# Side-chain edits in a nanobody against an amino acid thiolation domain

The site considered here poses a mixed chemical problem: acidic side chains lie beside a hydrophobic patch, so a binder must cover nonpolar surface while accommodating charges that are costly to remove from water. The target is an amino acid thiolation domain containing protein from Pseudonocardiaceae, possibly represented by a single domain, and the binder is a 118-residue nanobody. All structures and binding effects described are predicted by computation, and none is measured in the laboratory.

Target sequence: MDSALADLGREYEVVVGRPLDRPHLDIFDLGLDSMAVLALIGRLRDLGYPVRMDDFVNAESLHEVARAMAGTRA

Starting nanobody: QVQLVESGGGLVQPGGSLRLSCVASGFTFSDYNMNWFRQAPGKEREFVAGVIRGDGSTYYADSVKGRFTVSRDDAKNTVYLQMNSLKPEDTGVYYCKRSGTLLLPSLWGQGTQVTVSS

Predicted starting complex, target first:
């Protein structure tokens, strides 16, 4: 969880231009639209996380995405 | 049918306390993260506090840490905000929010006014 959240936070900052300081807010409150989510997925996959759009579709926050990432690093 | 109703706002002296409640209906409350936002006149809504589903972990804006406590009672479909050591800058309309997803929009309550008079 902690390293997955840290990686997610760094990649979020690259895509959005702001630090991920409230990972429990919903995706739209964090400034993510579908295009930004696709960019974020690409960056996380480059780090070896097998994330997909499915991991984001019903997630209420990036904290939930990080939890899924922590279980599935390949 | 689906709604959030805030209550507990009012006029309070600086240093005082208020407890806000937000009662949810029309959906499975325990499945959602719940948040409090506030909006002062002429300003954008800002995050205050949130409580996540499941383990009930809490998050706070820096401006309220140590003074406000958010909690939830899933049996009562209710989220609470205990506000202590209130300051004039805490004045605003406080909104309860159910988190959204890419498929499901956020749900907002109508708000409850909190006024901290100096």
């Amino acid at each position: 969880m902690d390293s997955a959240l840290a990686d997610l936070g760094r990649e979020y900052e690259v895509v959005v231009g702001r630090p991920l300081d409230r990972p429990h807010l919903d995706i739209f409150d964090l400034g993510l639209d579908s295009m930004a989510v696709l960019a974020l997925i690409g960056r996380l996959r480059d780090l070896g996380y097998p994330v997909r759009m499915d991991d984001f579709v019903n997630a209420e926050s990036l904290h939930e995405v990080a939890r899924a990432m922590a279980g599935t690093r390949a | 049918q689906v709604q959030l109703v805030e209550s507990g706002g009012g006029l309070v002296q600086p240093g005082g306390s208020l407890r806000l409640s937000c009662v949810a209906s029309g959906f499975t409350f325990s499945d959602y993260n719940m948040n409090w936002f506030r909006q002062a006149p002429g300003k954008e809504r800002e995050f205050v506090a949130g409580v996540i589903r499941g383990d009930g972990s809490t998050y706070y804006a820096d401006s309220v840490k140590g003074r406000f406590t958010v909690s939830r009672d899933d049996a009562k479909n209710t989220v609470y905000l205990q506000m202590n050591s209130l300051k004039p800058e805490d004045t605003g309309v406080y909104y309860c929010k159910r988190s959204g997803t890419l498929l499901l929009p956020s749900l907002w309550g109508q708000g409850t006014q909190v006024t901290v008079s100096s």

Numbering is sequential along each chain and follows no antibody scheme. In the starting model, the binder's CDR3 loop meets target Asp26 and Asp29 and the hydrophobic Phe28, Phe56 and Val57. All three CDR loops reach target Glu60, while CDR2 and framework residues rest against target Arg22, His24 and Leu25. Every edit is made in the binder, and each mutant is compared with the template, the best design so far.

Mutant 1. With alanine in place of Arg53, the binder is expected to bind less tightly. This CDR2 arginine forms salt bridges with target Glu60 and Glu64, which a methyl group cannot do. The mutant has no reliable pose, so lost charge pairing is an inferred cause. The starting design remains the template.

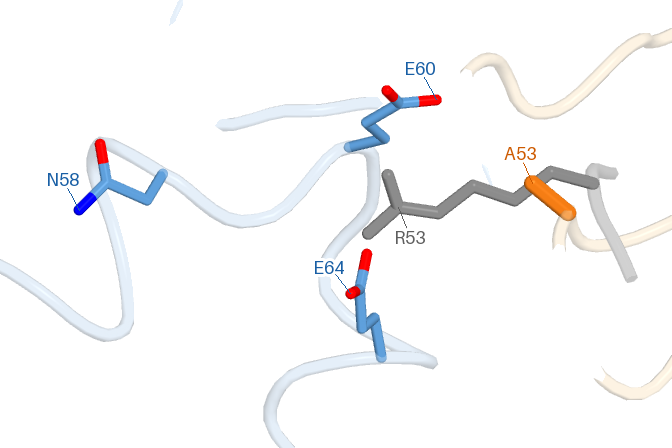
Alanine in place of Arg53 near target Asn58, Glu60 and Glu64, with the old side chain gray, the new one orange and target residues blue. Dashes in these pictures mark polar contacts in a single prediction; the description keeps to bonds found in a majority of the models.

Mutant 2. Given tryptophan in place of Tyr32 and glutamate in place of Gly100, affinity for the target is predicted to decrease. In the template, Tyr32 of CDR1 only grazes target Glu60, and the backbone of Gly100 in CDR3 hydrogen-bonds to target Asp26. A new carboxylate could be repelled there, but the mutant's placement is uncertain and neither edit is isolated. Both are dropped.

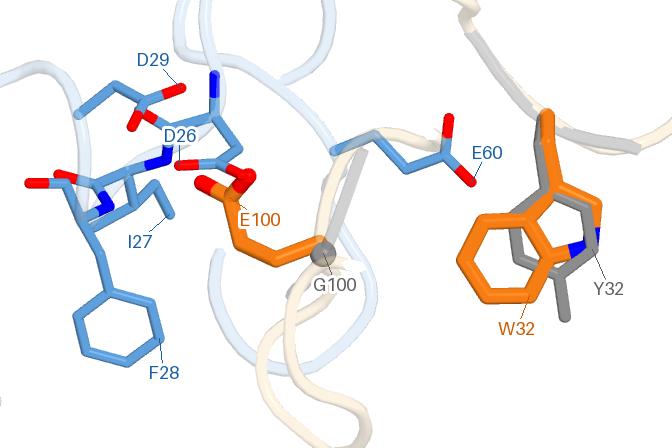
Tryptophan in place of Tyr32 and glutamate in place of Gly100, overlaid on the earlier pose near target Asp26, Asp29 and Glu60.

Mutant 3. With arginine in place of Ser99, the modelled complex seems more loosely bound. The small CDR3 serine sits against target Glu60. Arginine offers a complementary charge but may be too long for this position, although no dependable structure confirms that. Serine stays.

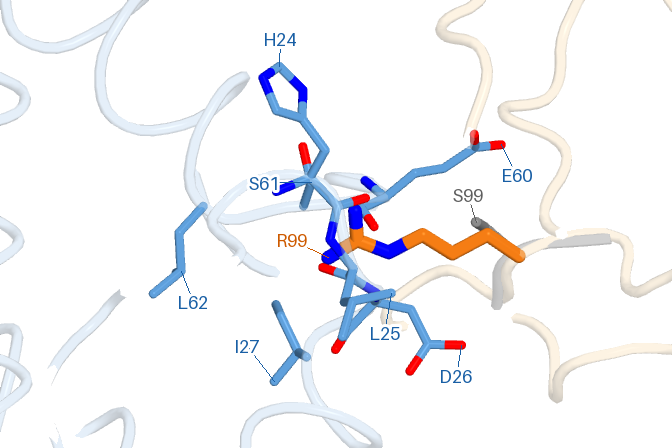
Arginine in place of Ser99, overlaid on the earlier pose near target Asp26 and Glu60.

Mutant 4. Asparagine in place of Gly100, together with histidine in place of Thr101, is predicted to impair binding. In the template, the glycine backbone bonds to target Asp26 and the threonine lies along target Asn58, Ala59 and Glu60. Both edits add bulk to CDR3, but the new contacts are unresolved and the loss cannot be assigned to either. Neither is kept.

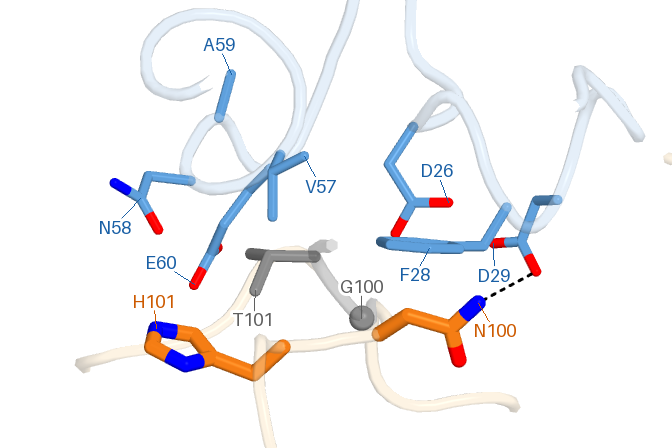
Asparagine in place of Gly100 and histidine in place of Thr101, with target Asp26, Asn58, Ala59 and Glu60.

Mutant 5. With glycine in place of Ser99, the computed interaction loses strength against the template. The edit removes the side chain that touches target Glu60 and may also loosen CDR3, though the model settles on no clear pose. Taken with mutant 3, this suggests that serine suits the available space, and it is retained.

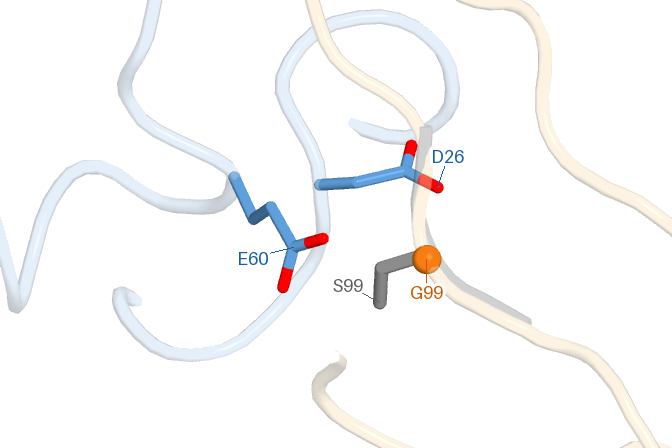
Glycine in place of Ser99, with target Asp26 and Glu60.

Mutant 6. With phenylalanine in place of Leu102, the binder is expected to bind less tightly. This CDR3 leucine covers target Phe28, Phe56 and Val57, and its backbone hydrogen-bonds to that of Val57. Phenylalanine is also hydrophobic, and without a trustworthy pose the contacts do not explain the loss. Leucine stays.

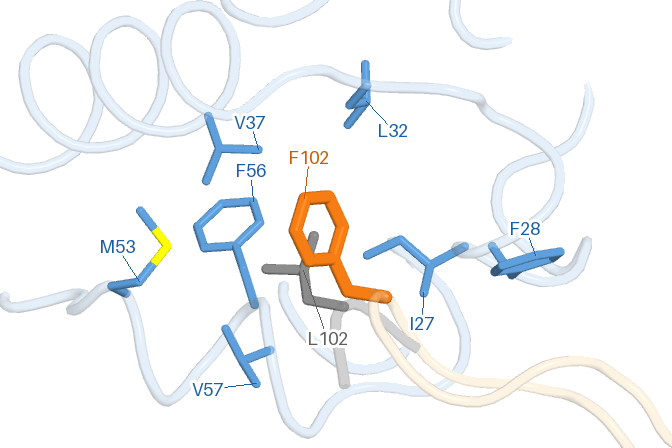
Phenylalanine in place of Leu102, with target Phe28, Met53, Phe56 and Val57.

Mutant 7. Given histidine in place of Tyr59, predicted affinity decreases. The CDR2 tyrosine rests against target His24. A smaller, more polar ring may cover that residue less well, but the mutant cannot be positioned with confidence. The edit is discarded.

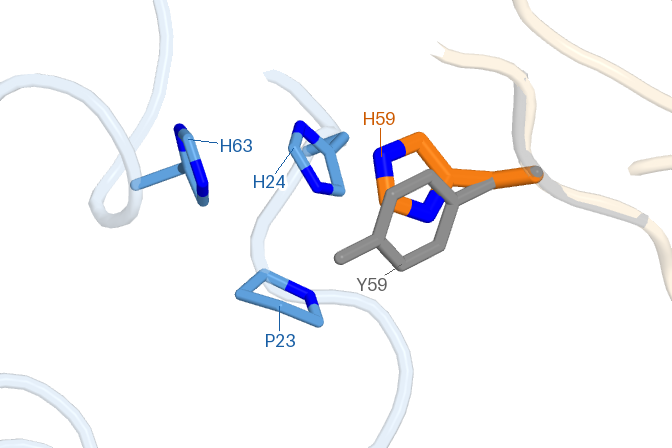
Histidine in place of Tyr59, overlaid on the earlier pose near target Pro23, His24 and His63.

Mutant 8. With leucine in place of Thr101, the modelled complex seems more loosely bound. Threonine contacts the largely polar target loop of Asn58, Ala59 and Glu60. The new contacts are uncertain, but a hydrocarbon side chain has no hydrogen bond or charge to offer that loop, which may account for the result. The template is unchanged.

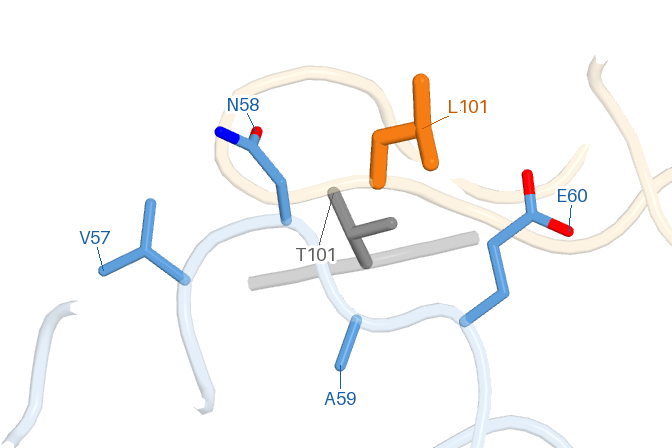
Leucine in place of Thr101, overlaid on the earlier pose near target Asn58, Ala59 and Glu60.

Mutant 9. Proline in place of Gly100 is predicted to impair binding. The glycine backbone hydrogen-bonds to target Asp26, whereas proline lacks an amide hydrogen and restricts backbone geometry. Either feature could disturb the contact, although no convincing pose emerges to show it. Glycine is retained.

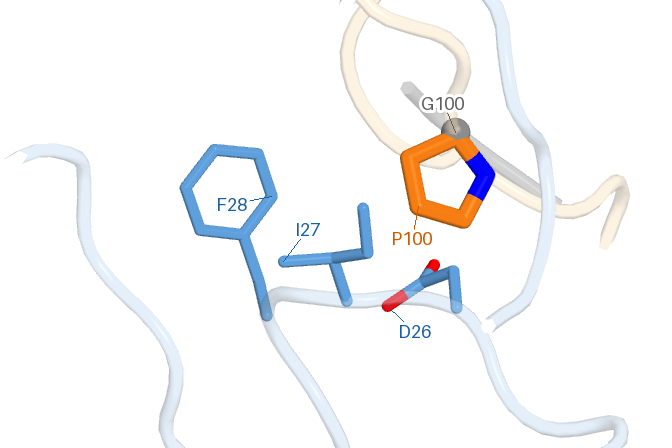
Proline in place of Gly100, overlaid on the earlier pose near target Asp26, Ile27 and Phe28.

Mutant 10. With tyrosine in place of Arg53, the computed interaction is weaker than the template's. Tyrosine is large and can hydrogen-bond, but it cannot replace the salt bridges to target Glu60 and Glu64. Its placement is unresolved, yet the parallel with alanine suggests that bulk is no substitute for charge here. Arginine stays.

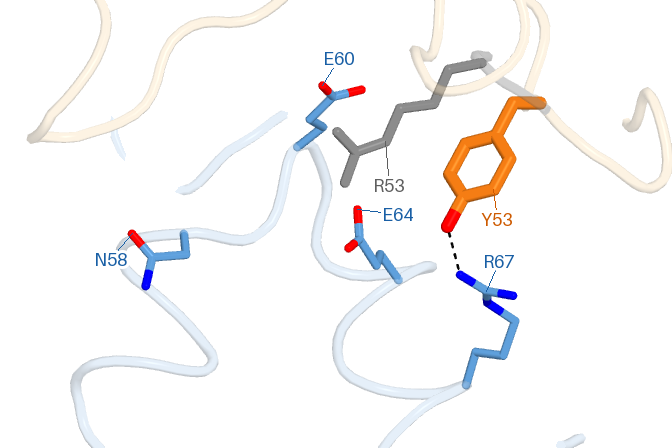
Tyrosine in place of Arg53, with target Asn58, Glu60, Glu64 and Arg67.

Mutant 11. With arginine in place of Thr101, the binder is expected to bind far more tightly. Arginine keeps the contacts with target Asn58 and Glu60, gives up Ala59, and forms a salt bridge with Glu60. Binder Arg53 exchanges its own bridge to Glu60 for a hydrogen bond to the backbone of target Asn58. Binder Leu102 reaches target Met53 but loses its backbone bond to target Val57, which binder Leu103 also ceases to touch. The new charge pair and the accompanying rearrangement apparently outweigh these losses. This mutant becomes the template.

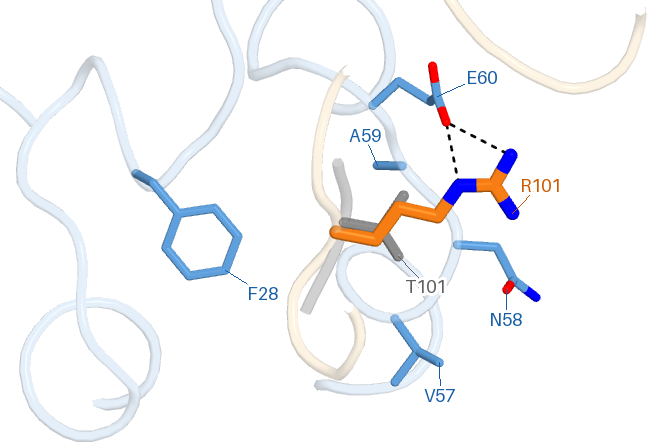
Arginine in place of Thr101, with target Asn58, Ala59 and Glu60.

Mutant 12. Given histidine in place of Tyr32, affinity for the target is predicted to increase. In the current template, the tyrosine lies against target Glu60. Histidine preserves that contact and adds a hydrogen bond to the same residue. Next to it, binder Asn33 loses its packing against Glu60 but gains a hydrogen bond to target Glu64. The compact polar ring plausibly lets CDR1 engage these acidic residues better, and the edit is carried forward.

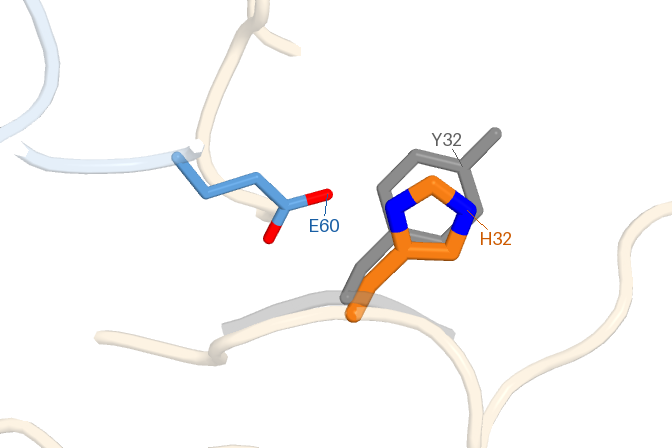
Histidine in place of Tyr32, with target Glu60.

Mutant 13. With tyrosine in place of Leu102, the modelled complex seems about as tightly bound. Leucine now touches target Ile27, Met53 and Val57, and tyrosine extends this footprint to Ser34, Val37 and Phe56. The broader contact brings no evident benefit, perhaps because accommodating the ring and its hydroxyl has an offsetting cost. The template keeps leucine.

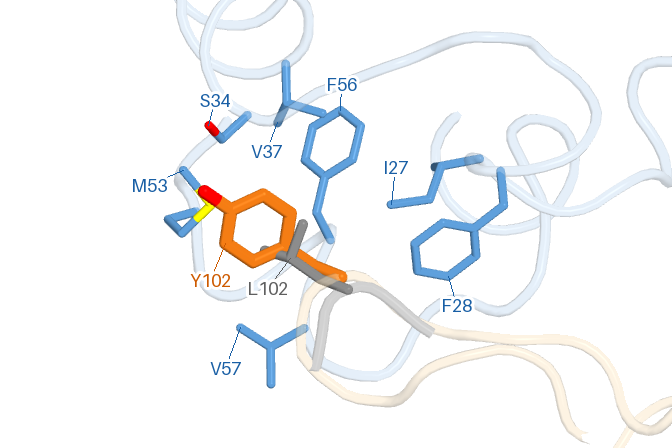
Tyrosine in place of Leu102, with target Ile27, Ser34, Val37, Met53, Phe56 and Val57.

Mutant 14. Glutamate in place of Asp31, together with phenylalanine in place of Tyr59, is predicted to improve binding. Either acid at CDR1 position 31 merely brushes target Glu60, and either ring at position 59 rests on target His24. Elsewhere, binder Arg53 regains its salt bridge with target Glu60, which may contribute. The edited residues' own contacts do not explain the gain, and neither edit can be credited alone. Both enter the template.

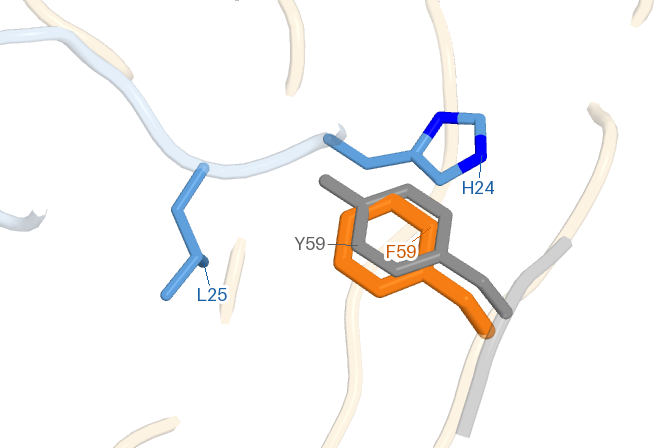
Phenylalanine in place of Tyr59, with target His24 and Leu25.

Mutant 15. With leucine in place of Ile52 and glycine in place of Ser99, the computed interaction loses a great deal of strength against the template. CDR2 position 52 has only marginal contact with target His24 before and after. Glycine gives up serine's packing against target Glu60, only skimming that residue and Asp26, and binder Arg53 loses its bridge to Glu60. Mutant 5 makes glycine the likelier cause, although leucine may contribute. Neither edit is kept.

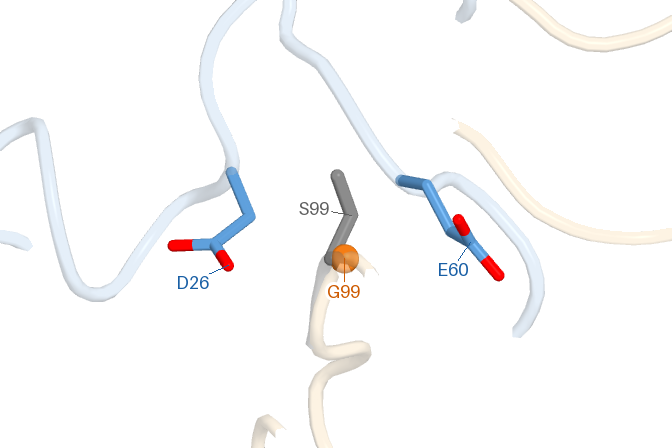
Glycine in place of Ser99, beside target Asp26 and Glu60.

Mutant 16. With tyrosine in place of Phe59 and tryptophan in place of Leu102, the binder is expected to bind far less tightly. Tyrosine stays against target His24 and adds a hydrogen bond to it. Tryptophan keeps leucine's contacts with target Ile27, Met53, Phe56 and Val57, reaches Ser34, Val37 and Leu38, and hydrogen-bonds to Ser34. These added contacts do not explain the loss. Strain from the bulky indole is possible, but the mutant also reverses part of mutant 14. Both edits are dropped.

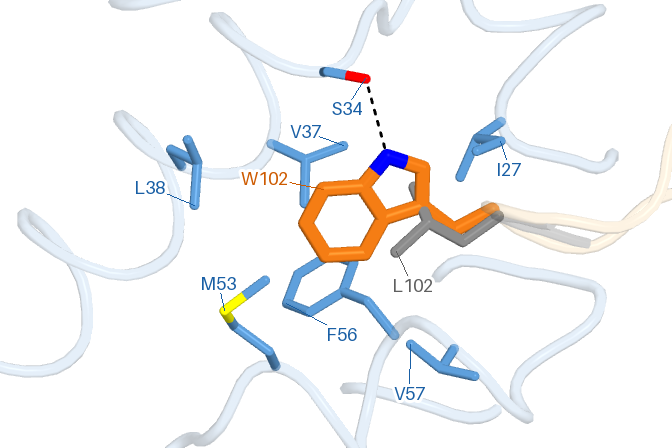
Tryptophan in place of Leu102, with target Ile27, Ser34, Val37, Leu38, Met53, Phe56 and Val57.

Mutant 17. Given threonine in place of Lys97 and asparagine in place of Ser99, predicted affinity falls sharply. The CDR3 lysine forms salt bridges with target Asp26 and Asp29, whereas the short, neutral threonine makes no lasting contact. Asparagine keeps serine's contact with target Glu60, hydrogen-bonds to its backbone and also touches Asp26, while binder Leu102 loses target Met53. Removing the aspartates' charge partner is the most plausible cause, though it is not isolated. The template is unchanged.

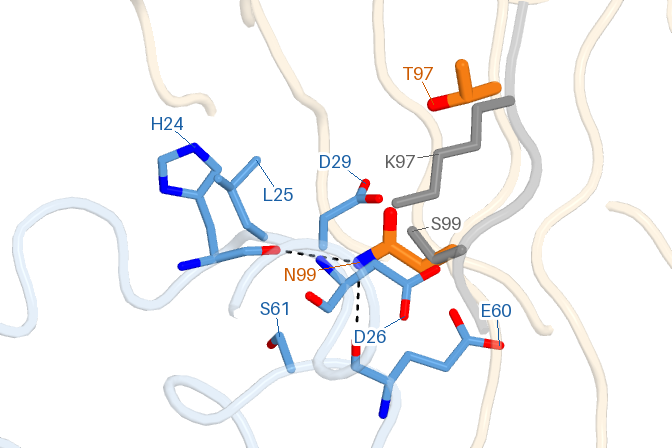
Threonine in place of Lys97 and asparagine in place of Ser99, with target Asp26, Asp29 and Glu60.

Mutant 18. Threonine in place of Ile52, together with isoleucine in place of Leu102, is predicted to make little difference to binding. Position 52 loses its faint contact with target His24. At position 102, isoleucine retains target Ile27 and Phe56 but no longer reaches Met53 or Val57. Unless the edits offset each other, the lost contacts appear dispensable. Neither edit is adopted.

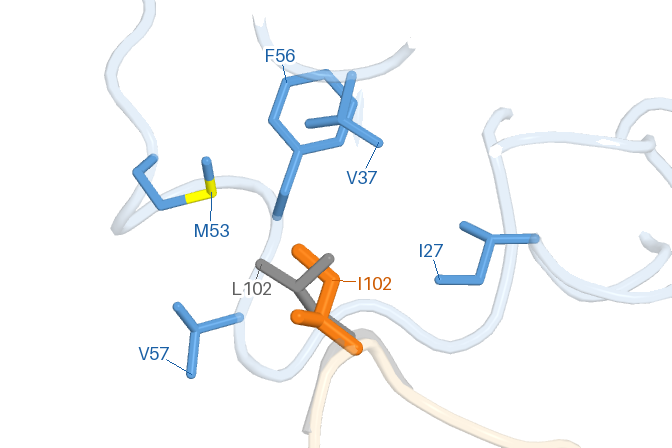
Isoleucine in place of Leu102, with target Ile27, Met53, Phe56 and Val57.

Mutant 19. With asparagine in place of Arg53, the computed interaction loses strength against the template. Arginine forms salt bridges with target Glu60 and Glu64 and hydrogen-bonds to the backbone of target Asn58, while asparagine holds no stable contact. Together with the alanine and tyrosine mutants, this points to a need for a long, positively charged side chain. Arginine is retained.

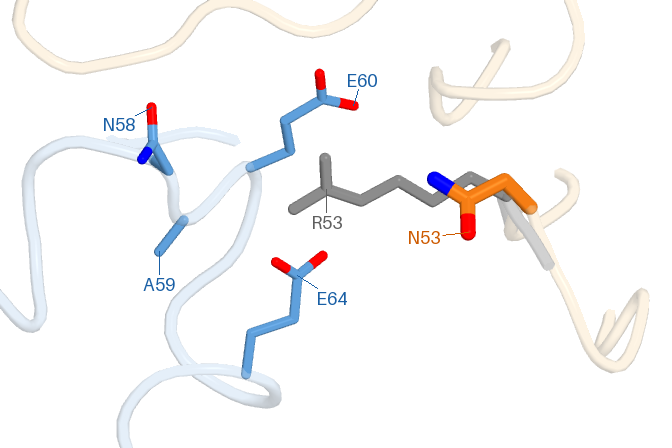
Asparagine in place of Arg53, with target Asn58, Glu60 and Glu64.

The best design overall is mutant 14, which carries glutamate in place of Asp31, histidine in place of Tyr32, phenylalanine in place of Tyr59 and arginine in place of Thr101. It is predicted to bind far better than the starting nanobody, and its interface is modelled with confidence.

Final nanobody: QVQLVESGGGLVQPGGSLRLSCVASGFTFSEHNMNWFRQAPGKEREFVAGVIRGDGSTFYADSVKGRFTVSRDDAKNTVYLQMNSLKPEDTGVYYCKRSGRLLLPSLWGQGTQVTVSS

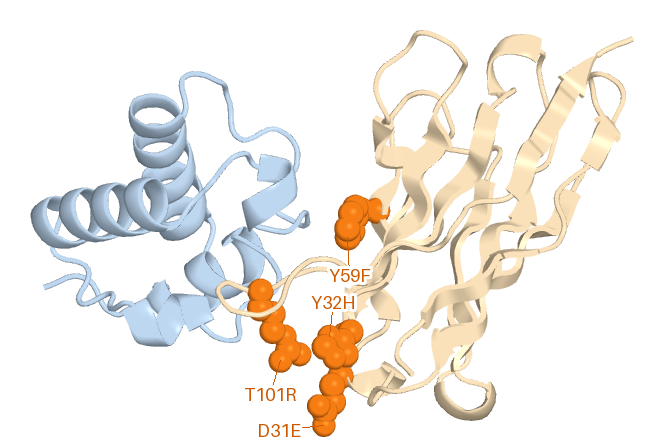
The whole final complex, with the target pale blue, the binder pale orange and side chains that differ from the start as orange spheres.

For this target, the predictions favor long, positively charged side chains placed where they can reach the acidic residues. Binder Arg101 pairs with target Glu60, binder Arg53 with target Glu60 and Glu64, and binder Lys97 with target Asp26 and Asp29. Hydrogen bonds from binder His32, Asn33 and Ser106 support these pairs. Within CDR3, the predictions favor a small serine at position 99 and glycine at position 100, whose backbone bonds to target Asp26.

For packing, the predictions favor leucine at binder position 102, against target Ile27, Met53, Phe56 and Val57, with tyrosine or isoleucine faring similarly in the mutants that carry them. Phenylalanine at binder position 59, favored in combination with Glu31, covers target His24, and the unedited framework Phe47 covers target Arg22 and Leu25.

The predictions disfavor neutral replacements for binder Arg53 and probably Lys97, changes to Ser99 or Gly100, histidine at position 59 and leucine at position 101. They also disfavor phenylalanine at position 102 in the starting design, and possibly tryptophan there. Neither extra positive charge nor wider contact is sufficient in itself, as arginine at position 99 and tyrosine at position 102 illustrate.